# Minibinder mutations against a cyanobacterial four helix bundle protein

This site asks a binder to cover exposed aromatic and aliphatic side chains while accommodating the charged residues among them. The target is a four helix bundle protein from Cyanophyceae, possibly a single domain of it, and the binder has 65 residues. All structures and effects on binding here come from computation, not experiment.

Target sequence: MIRSGTSIGANVEESQAAQSTADFVHKLEIALKEARETRYWLRLLIAVELFPESRLRPLLTESEELIKIIASIVVKTKRNRANNKL

Starting binder: SSEATRRLLQEDPDAFLRRYGDAIREENREFAPDATDEEVLRRLYNIARPFSSGDLREAARAILQ

In silico complex, binder last:
Amino acid sequence: MIRSGTSIGANVEESQAAQSTADFVHKLEIALKEARETRYWLRLLIAVELFPESRLRPLLTESEELIKIIASIVVKTKRNRANNKL
Amino acid sequence: SSEATRRLLQEDPDAFLRRYGDAIREENREFAPDATDEEVLRRLYNIARPFSSGDLREAARAILQ
């Protein structure tokens, strides 16, 4: 097996994976911002009584759960990336 | 009722702001501190329009736009 050609391919692959991971985190941070905006608008709609709370509450609960999940993934992904920079 | 509140927003936005202005300002402080009352009312009005017989996904989509 020719290791020198494999080494160049491995470096390109690791760079692409790192760029892909950074792009993954960036997209998750955008989704997290959108989930937080959704949560705040749902809270506002409930507070001003424009729609029945009973119809909005399942969406609010879902948005709160989604925020927790996405935030956890972002933290875990960033931690894993820091560990791999040894 | 929520129908009465939606009518109030459409027909007398000044009365709507008198009743709900403090709640609007409180919720906006963290998320949209620079938004004027008029910008928030316009967005609430636009969100209220597409809300139909319980299609909450459509309402959520309007919120995100």

Each candidate is made from the best design so far and compared with it. Mutations are always in the binder.

## 1. Tyr20 to Met

Tyr20, in helix 2, lies against target Val48 and Glu49 and hydrogen-bonds to the latter. With Met, predicted binding is far lower. No reliable complex emerges, perhaps because Met offers neither the ring nor its hydroxyl.

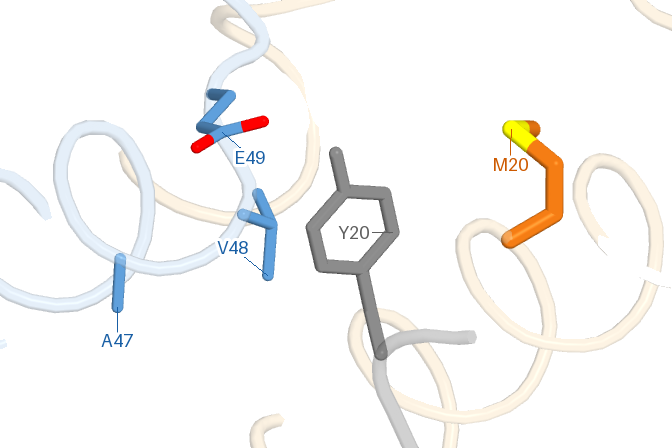
Tyr20 to Met, overlaid on the earlier pose near target Val48 and Glu49, with the old side chain gray, the new orange and the target blue. Only one of the repeated predictions is pictured each time, with dashes for its possible hydrogen bonds; some don't hold up in repeat predictions, and the text doesn't count them.

## 2. Leu64 to Ala

Leu64, in helix 4, only grazes target Glu34 and Thr38. Honestly, the Ala mutant looks like a wash in the prediction. Ala makes no lasting contact, but there was probably little to lose. Leu stays.

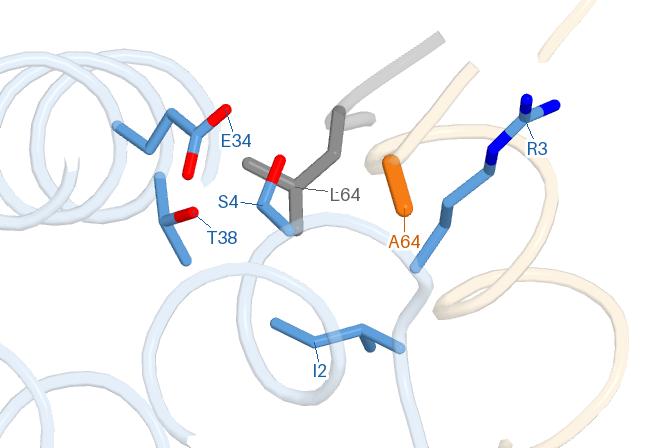
Leu64 to Ala, near target Glu34 and Thr38.

## 3. Glu30 to Asp

Glu30, in helix 2, has no persistent contact with the target. Asp is predicted to be strongly unfavorable for binding. The pose becomes uncertain, which the contacts do not explain, although Asp is generally a poor helix former.

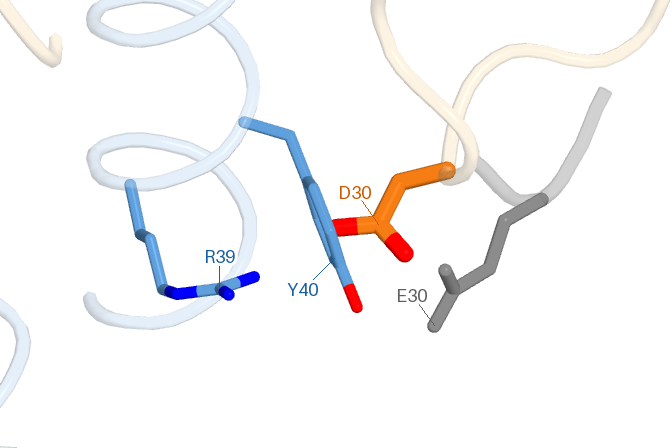
Glu30 to Asp, overlaid on the earlier pose near target Arg39 and Tyr40.

## 4. Ile24 to Thr

Ile24, in helix 2, nestles against target Leu44 and Val48. Thr makes for a much worse binder in the model. No trustworthy pose forms, plausibly because a smaller, polar side chain suits this greasy patch poorly.

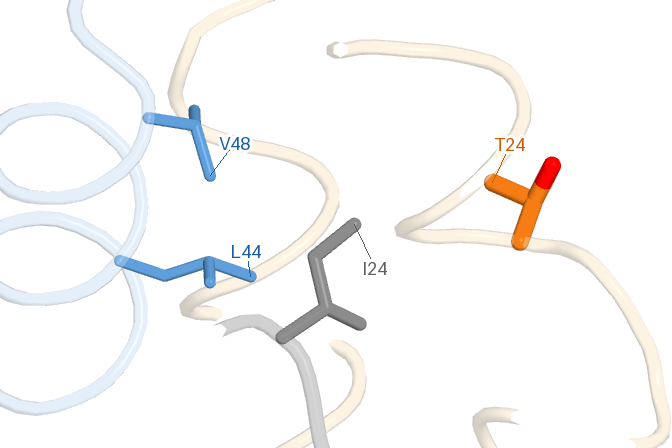
Ile24 to Thr, overlaid on the earlier pose near target Leu44 and Val48.

## 5. Leu9 to Tyr and Leu56 to Thr

Leu9, in helix 1, touches target Leu50, while Leu56, in helix 4, meets target Arg55 and Leu59. For the pair, computed binding is far lower. The binder cannot be placed with confidence, and either the added bulk or the added polarity could be responsible.

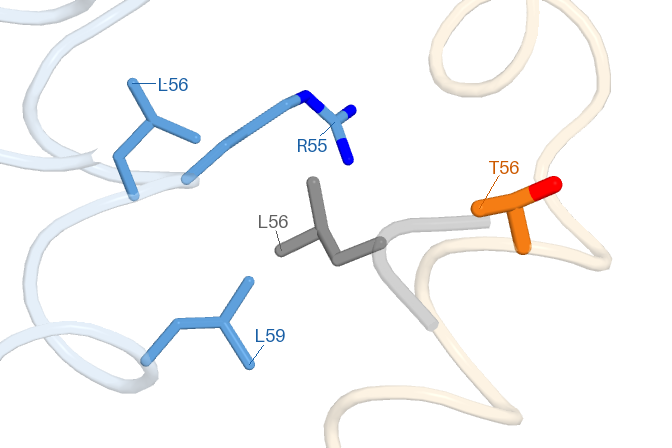
Leu56 to Thr, overlaid on the earlier pose near target Arg55, Leu56 and Leu59.

## 6. Leu44 to Val

Binder Leu44, in helix 3, sits among target Trp41, Leu44 and Leu50. The Val mutant looks like a predicted step backward. Its pose is uncertain, and Val may be too short to reach across this hydrophobic cluster.

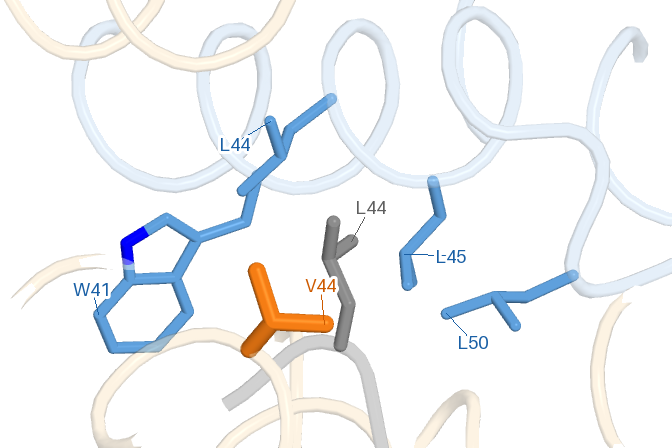
Binder Leu44 to Val, near target Trp41, Leu44, Leu45 and Leu50.

## 7. Ile63 to Met

Ile63, in helix 4, rests on target Trp41 and Leu42. Met is predicted to be favorable for binding, and this candidate becomes the best design so far. The partners are unchanged, so the longer, more flexible chain may simply fit them better.

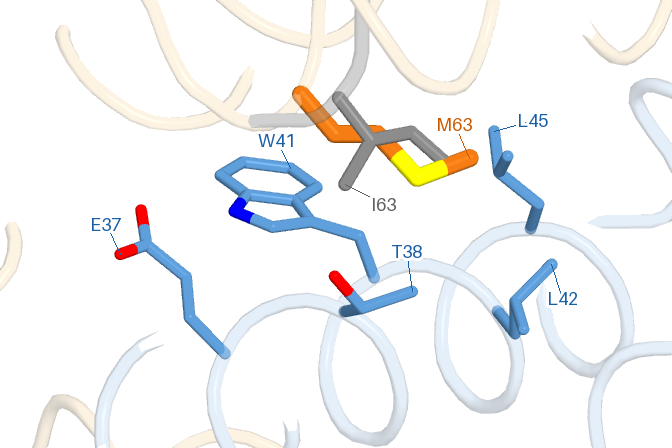
Ile63 to Met, near target Thr38, Trp41 and Leu42.

## 8. Ser2 to Gly and Phe31 to Leu

Ser2, in helix 1, touches target Phe51, and Phe31, in helix 2, covers target Arg36, Glu37 and Tyr40. Together the mutations make for a far worse modelled binder. No dependable pose remains. Gly could fray the helix and Leu covers less than Phe, but their effects cannot be separated.

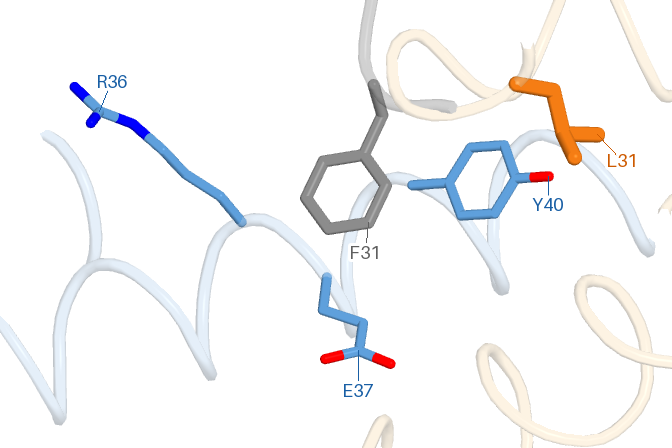
Phe31 to Leu, overlaid on the earlier pose near target Arg36, Glu37 and Tyr40.

## 9. Phe16 to Ile

Phe16, in helix 2, leans on target Val48. For Ile, expected binding is much lower. The docking is unresolved, suggesting that the ring fills space that a smaller, branched chain cannot.

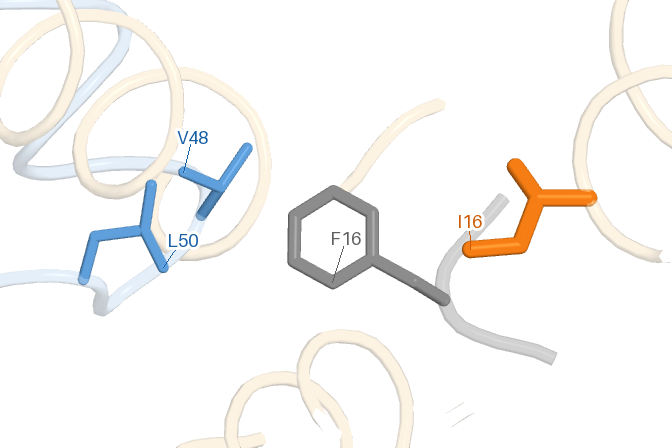
Phe16 to Ile, overlaid on the earlier pose near target Val48 and Leu50.

## 10. Phe31 to Met and Arg43 to Ile

Phe31 spans target Arg36, Glu37 and Tyr40. Binder Arg43, in helix 3, forms a salt bridge with target Glu37 and lies against Trp41. The double mutant looks like a step backward in the model.

Met31 no longer reaches target Arg36, and Ile43 keeps Trp41 but cannot form the salt bridge. Binder Leu44 also loses target Trp41, and Met63 loses target Leu42. New contacts from helix 4 apparently do not compensate, and neither mutation can be singled out.

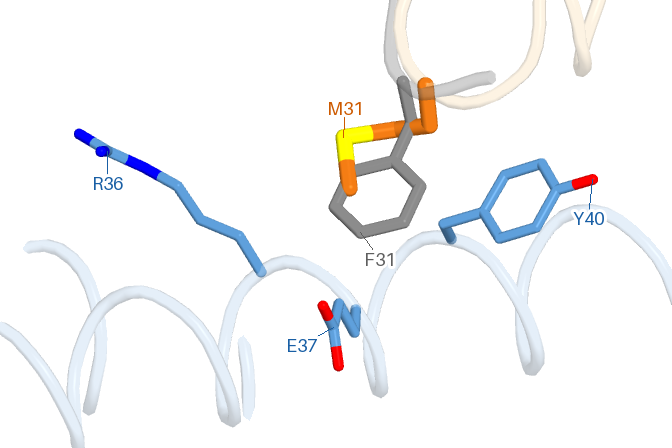
Phe31 to Met, near target Arg36, Glu37 and Tyr40.

## 11. Arg43 to Tyr

Binder Arg43 pairs with target Glu37 and flanks Trp41. Tyr is computed to be strongly unfavorable for binding. It touches target Trp41 and Leu44, but the salt bridge is gone, and binder Leu44 and Met63 lose the same contacts as in candidate 10. Arg probably supplies a charge pair while leaving the neighboring packing intact.

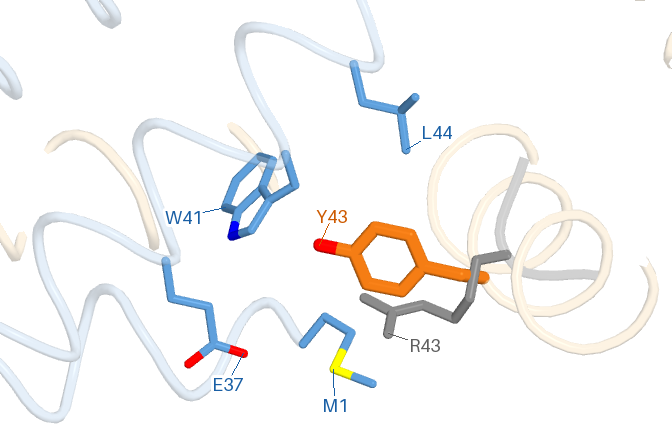
Binder Arg43 to Tyr, near target Glu37, Trp41 and Leu44.

## 12. Leu44 to Glu

Binder Leu44 is surrounded by target Trp41, Leu44 and Leu50. Glu makes for a much worse predicted binder. No convincing complex forms, likely because burying a carboxylate among nonpolar groups is costly.

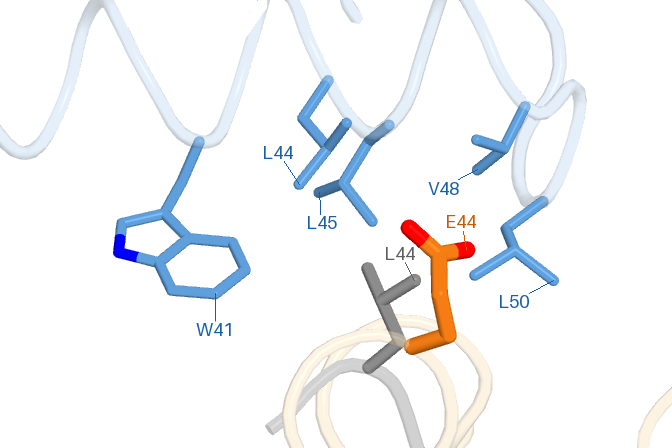
Binder Leu44 to Glu, overlaid on the earlier pose near target Trp41, Leu44 and Leu50.

## 13. Glu30 to Thr

Glu30 makes no regular contact with the target. For Thr, predicted binding is steady, and Glu is retained. Thr also stays clear of the target, with some contacts shifting elsewhere. Since Thr is a weak helix former too, helix preference alone is unlikely to explain the Asp result.

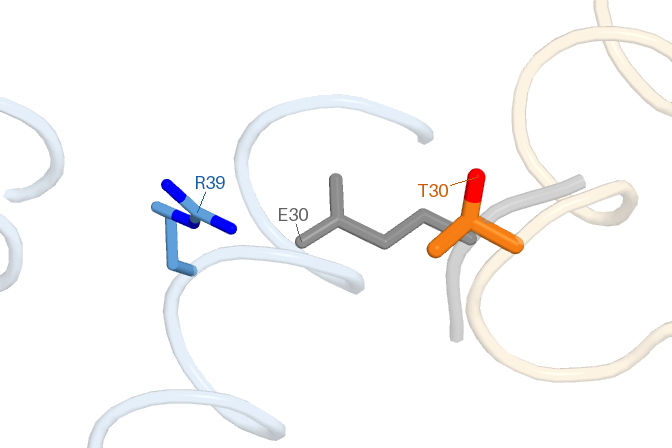
Glu30 to Thr, near target Arg39.

## 14. Glu27 to Ala

Glu27, in helix 2, forms a salt bridge with target Arg43 and also lies against it and target Leu44. Honestly, the Ala mutant looks like a large step backward in the prediction. Its placement is unreliable, probably because both the charge pair and the packing are removed.

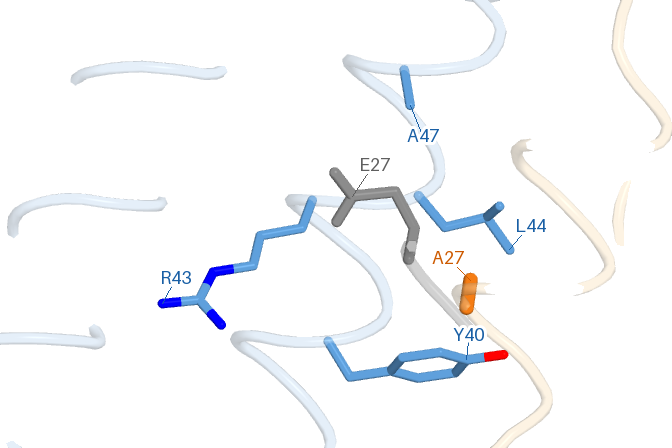
Glu27 to Ala, near target Arg43 and Leu44.

## 15. Phe31 to Leu and Leu44 to Ile

Phe31 covers target Arg36, Glu37 and Tyr40, while binder Leu44 meets target Trp41, Leu44 and Leu50. The combination is predicted to be very unfavorable for binding. No clear pose results. Both mutations stay hydrophobic, so shape probably matters at one position or both.

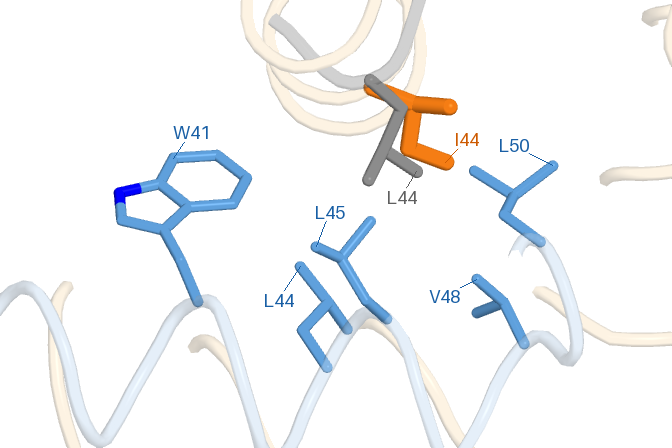
Binder Leu44 to Ile, overlaid on the earlier pose near target Trp41, Leu44 and Leu50.

## 16. Phe51 to Leu

Binder Phe51, in helix 3, contacts the target's own Phe51 in a loop. Leu makes for a better modelled binder and joins Met63 in the best design so far.

Leu51 keeps that contact and adds a backbone hydrogen bond to target Arg55. Binder Ser52 now reaches target Phe51, and binder Leu44 takes over target Leu45 from Ile47. The smaller side chain may let helix 3 settle more snugly.

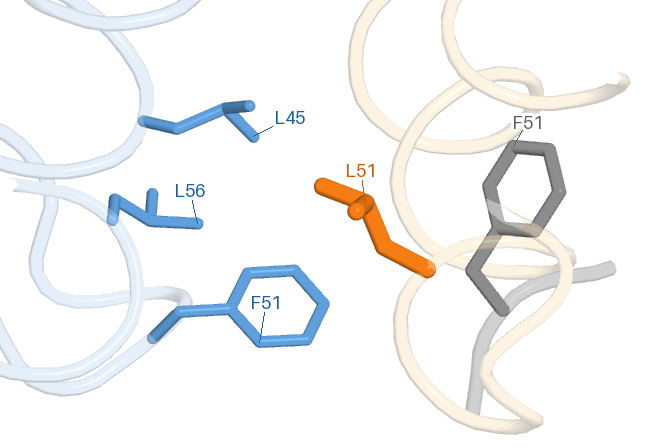
Binder Phe51 to Leu near target Leu45, Phe51 and Leu56, with the old binder overlaid on the new pose.

## 17. Asn28 to Thr and Ser52 to Ala

Asn28, in helix 2, hydrogen-bonds to target Tyr40, and Ser52, in helix 3, touches target Phe51. For the pair, computed binding is higher, and both enter the best design so far.

Thr28 keeps the hydrogen bond and adds packing against Tyr40, while Ala52 offers target Phe51 a nonpolar neighbor. Binder Val40 gains target Trp41, though Phe31 loses target Arg36. Either mutation, or both, could account for the gain.

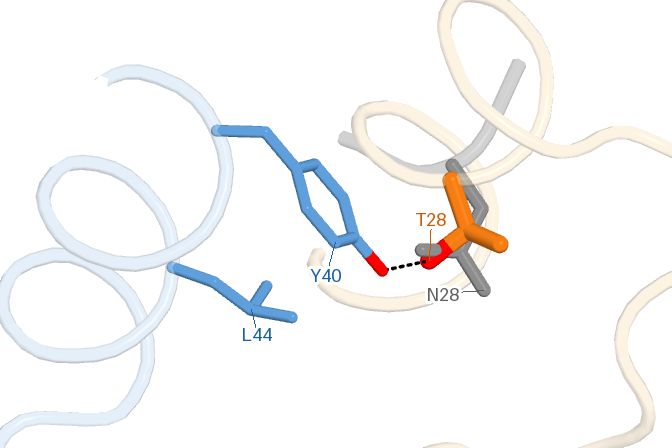
Asn28 to Thr, near target Tyr40 and Leu44.

## 18. Leu51 to Met and Met63 to His

Leu51 touches target Phe51 and makes a backbone hydrogen bond to Arg55. Met63 contacts target Thr38, Trp41 and Leu42, with a backbone hydrogen bond to Trp41. The double mutant looks like a large predicted step backward.

Met51 reaches target Leu45, Phe51 and Leu56, but His63 retains only Trp41, and both hydrogen bonds disappear. Binder Leu64 also loses target Glu34 and Glu37. A polar ring may fit poorly at position 63, though Met51 could share the cost.

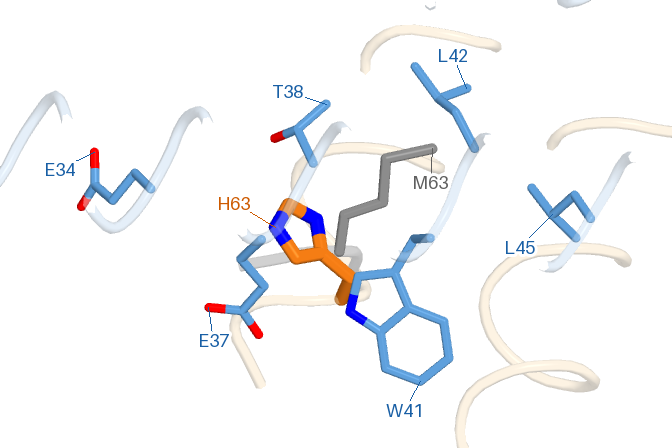
Met63 to His, near target Thr38, Trp41 and Leu42.

## 19. Leu9 to Tyr

Leu9 rests against target Leu50. On its own, Tyr is predicted to be strongly unfavorable for binding. It holds no lasting target contact, binder Arg6 and Ala48 lose target Phe51, and Leu51 loses its hydrogen bond to target Arg55. The bulky ring probably disturbs the fit around the loop, and may have done so in candidate 5.

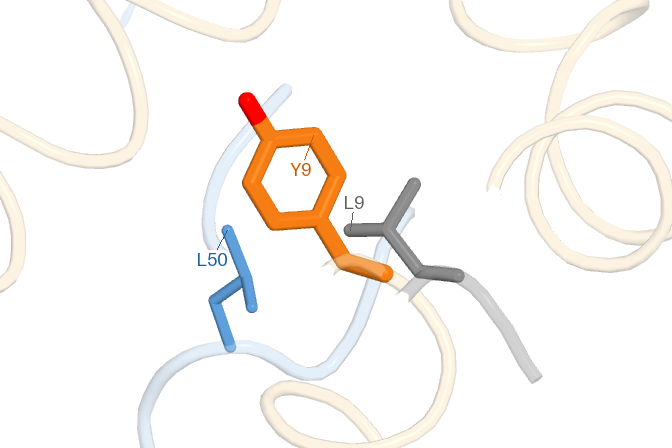
Leu9 to Tyr, near target Leu50.

## The resulting design

The best design overall is candidate 17, carrying Asn28 to Thr, Phe51 to Leu, Ser52 to Ala and Ile63 to Met. It is predicted to bind far better than the start, with a confidently modelled interface.

Final sequence: SSEATRRLLQEDPDAFLRRYGDAIREETREFAPDATDEEVLRRLYNIARPLASGDLREAARAMLQ

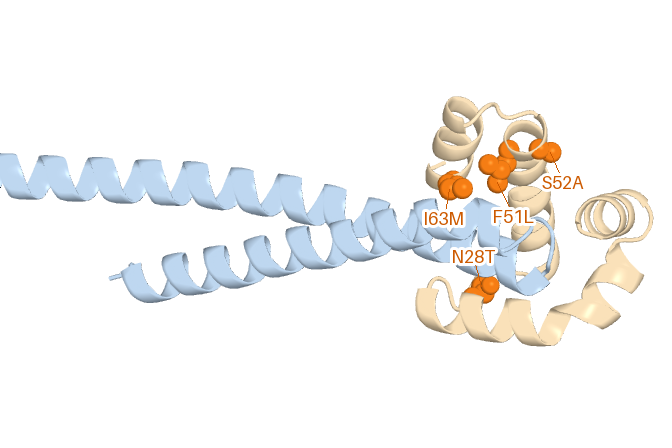
The final complex, with the target pale blue, the binder pale orange and side chains that differ from the start as orange spheres.

## What this target wants

The predictions favor closely fitted nonpolar side chains over target Trp41, Leu44, Val48, Leu50 and Phe51. On the binder, that means Leu at 9, 44 and 51, Phe at 16, Ile at 24 and flexible Met at 63. Thr28 and Ala52 are favored as a pair. Phe31 against target Tyr40 is worth keeping, though it was never changed alone.

Around this patch, the predictions favor specific polar partners: binder Tyr20 for target Glu49, binder Glu27 for target Arg43, and binder Arg43 for target Glu37.

They disfavor removing those partners, putting polar or charged groups at binder positions 24 and 44, shrinking the side chains at 16 or 44, and placing Tyr at 9. Position 64 tolerates Ala and position 30 tolerates Thr, but Asp at 30 is best avoided even though that position makes no lasting contact with the target.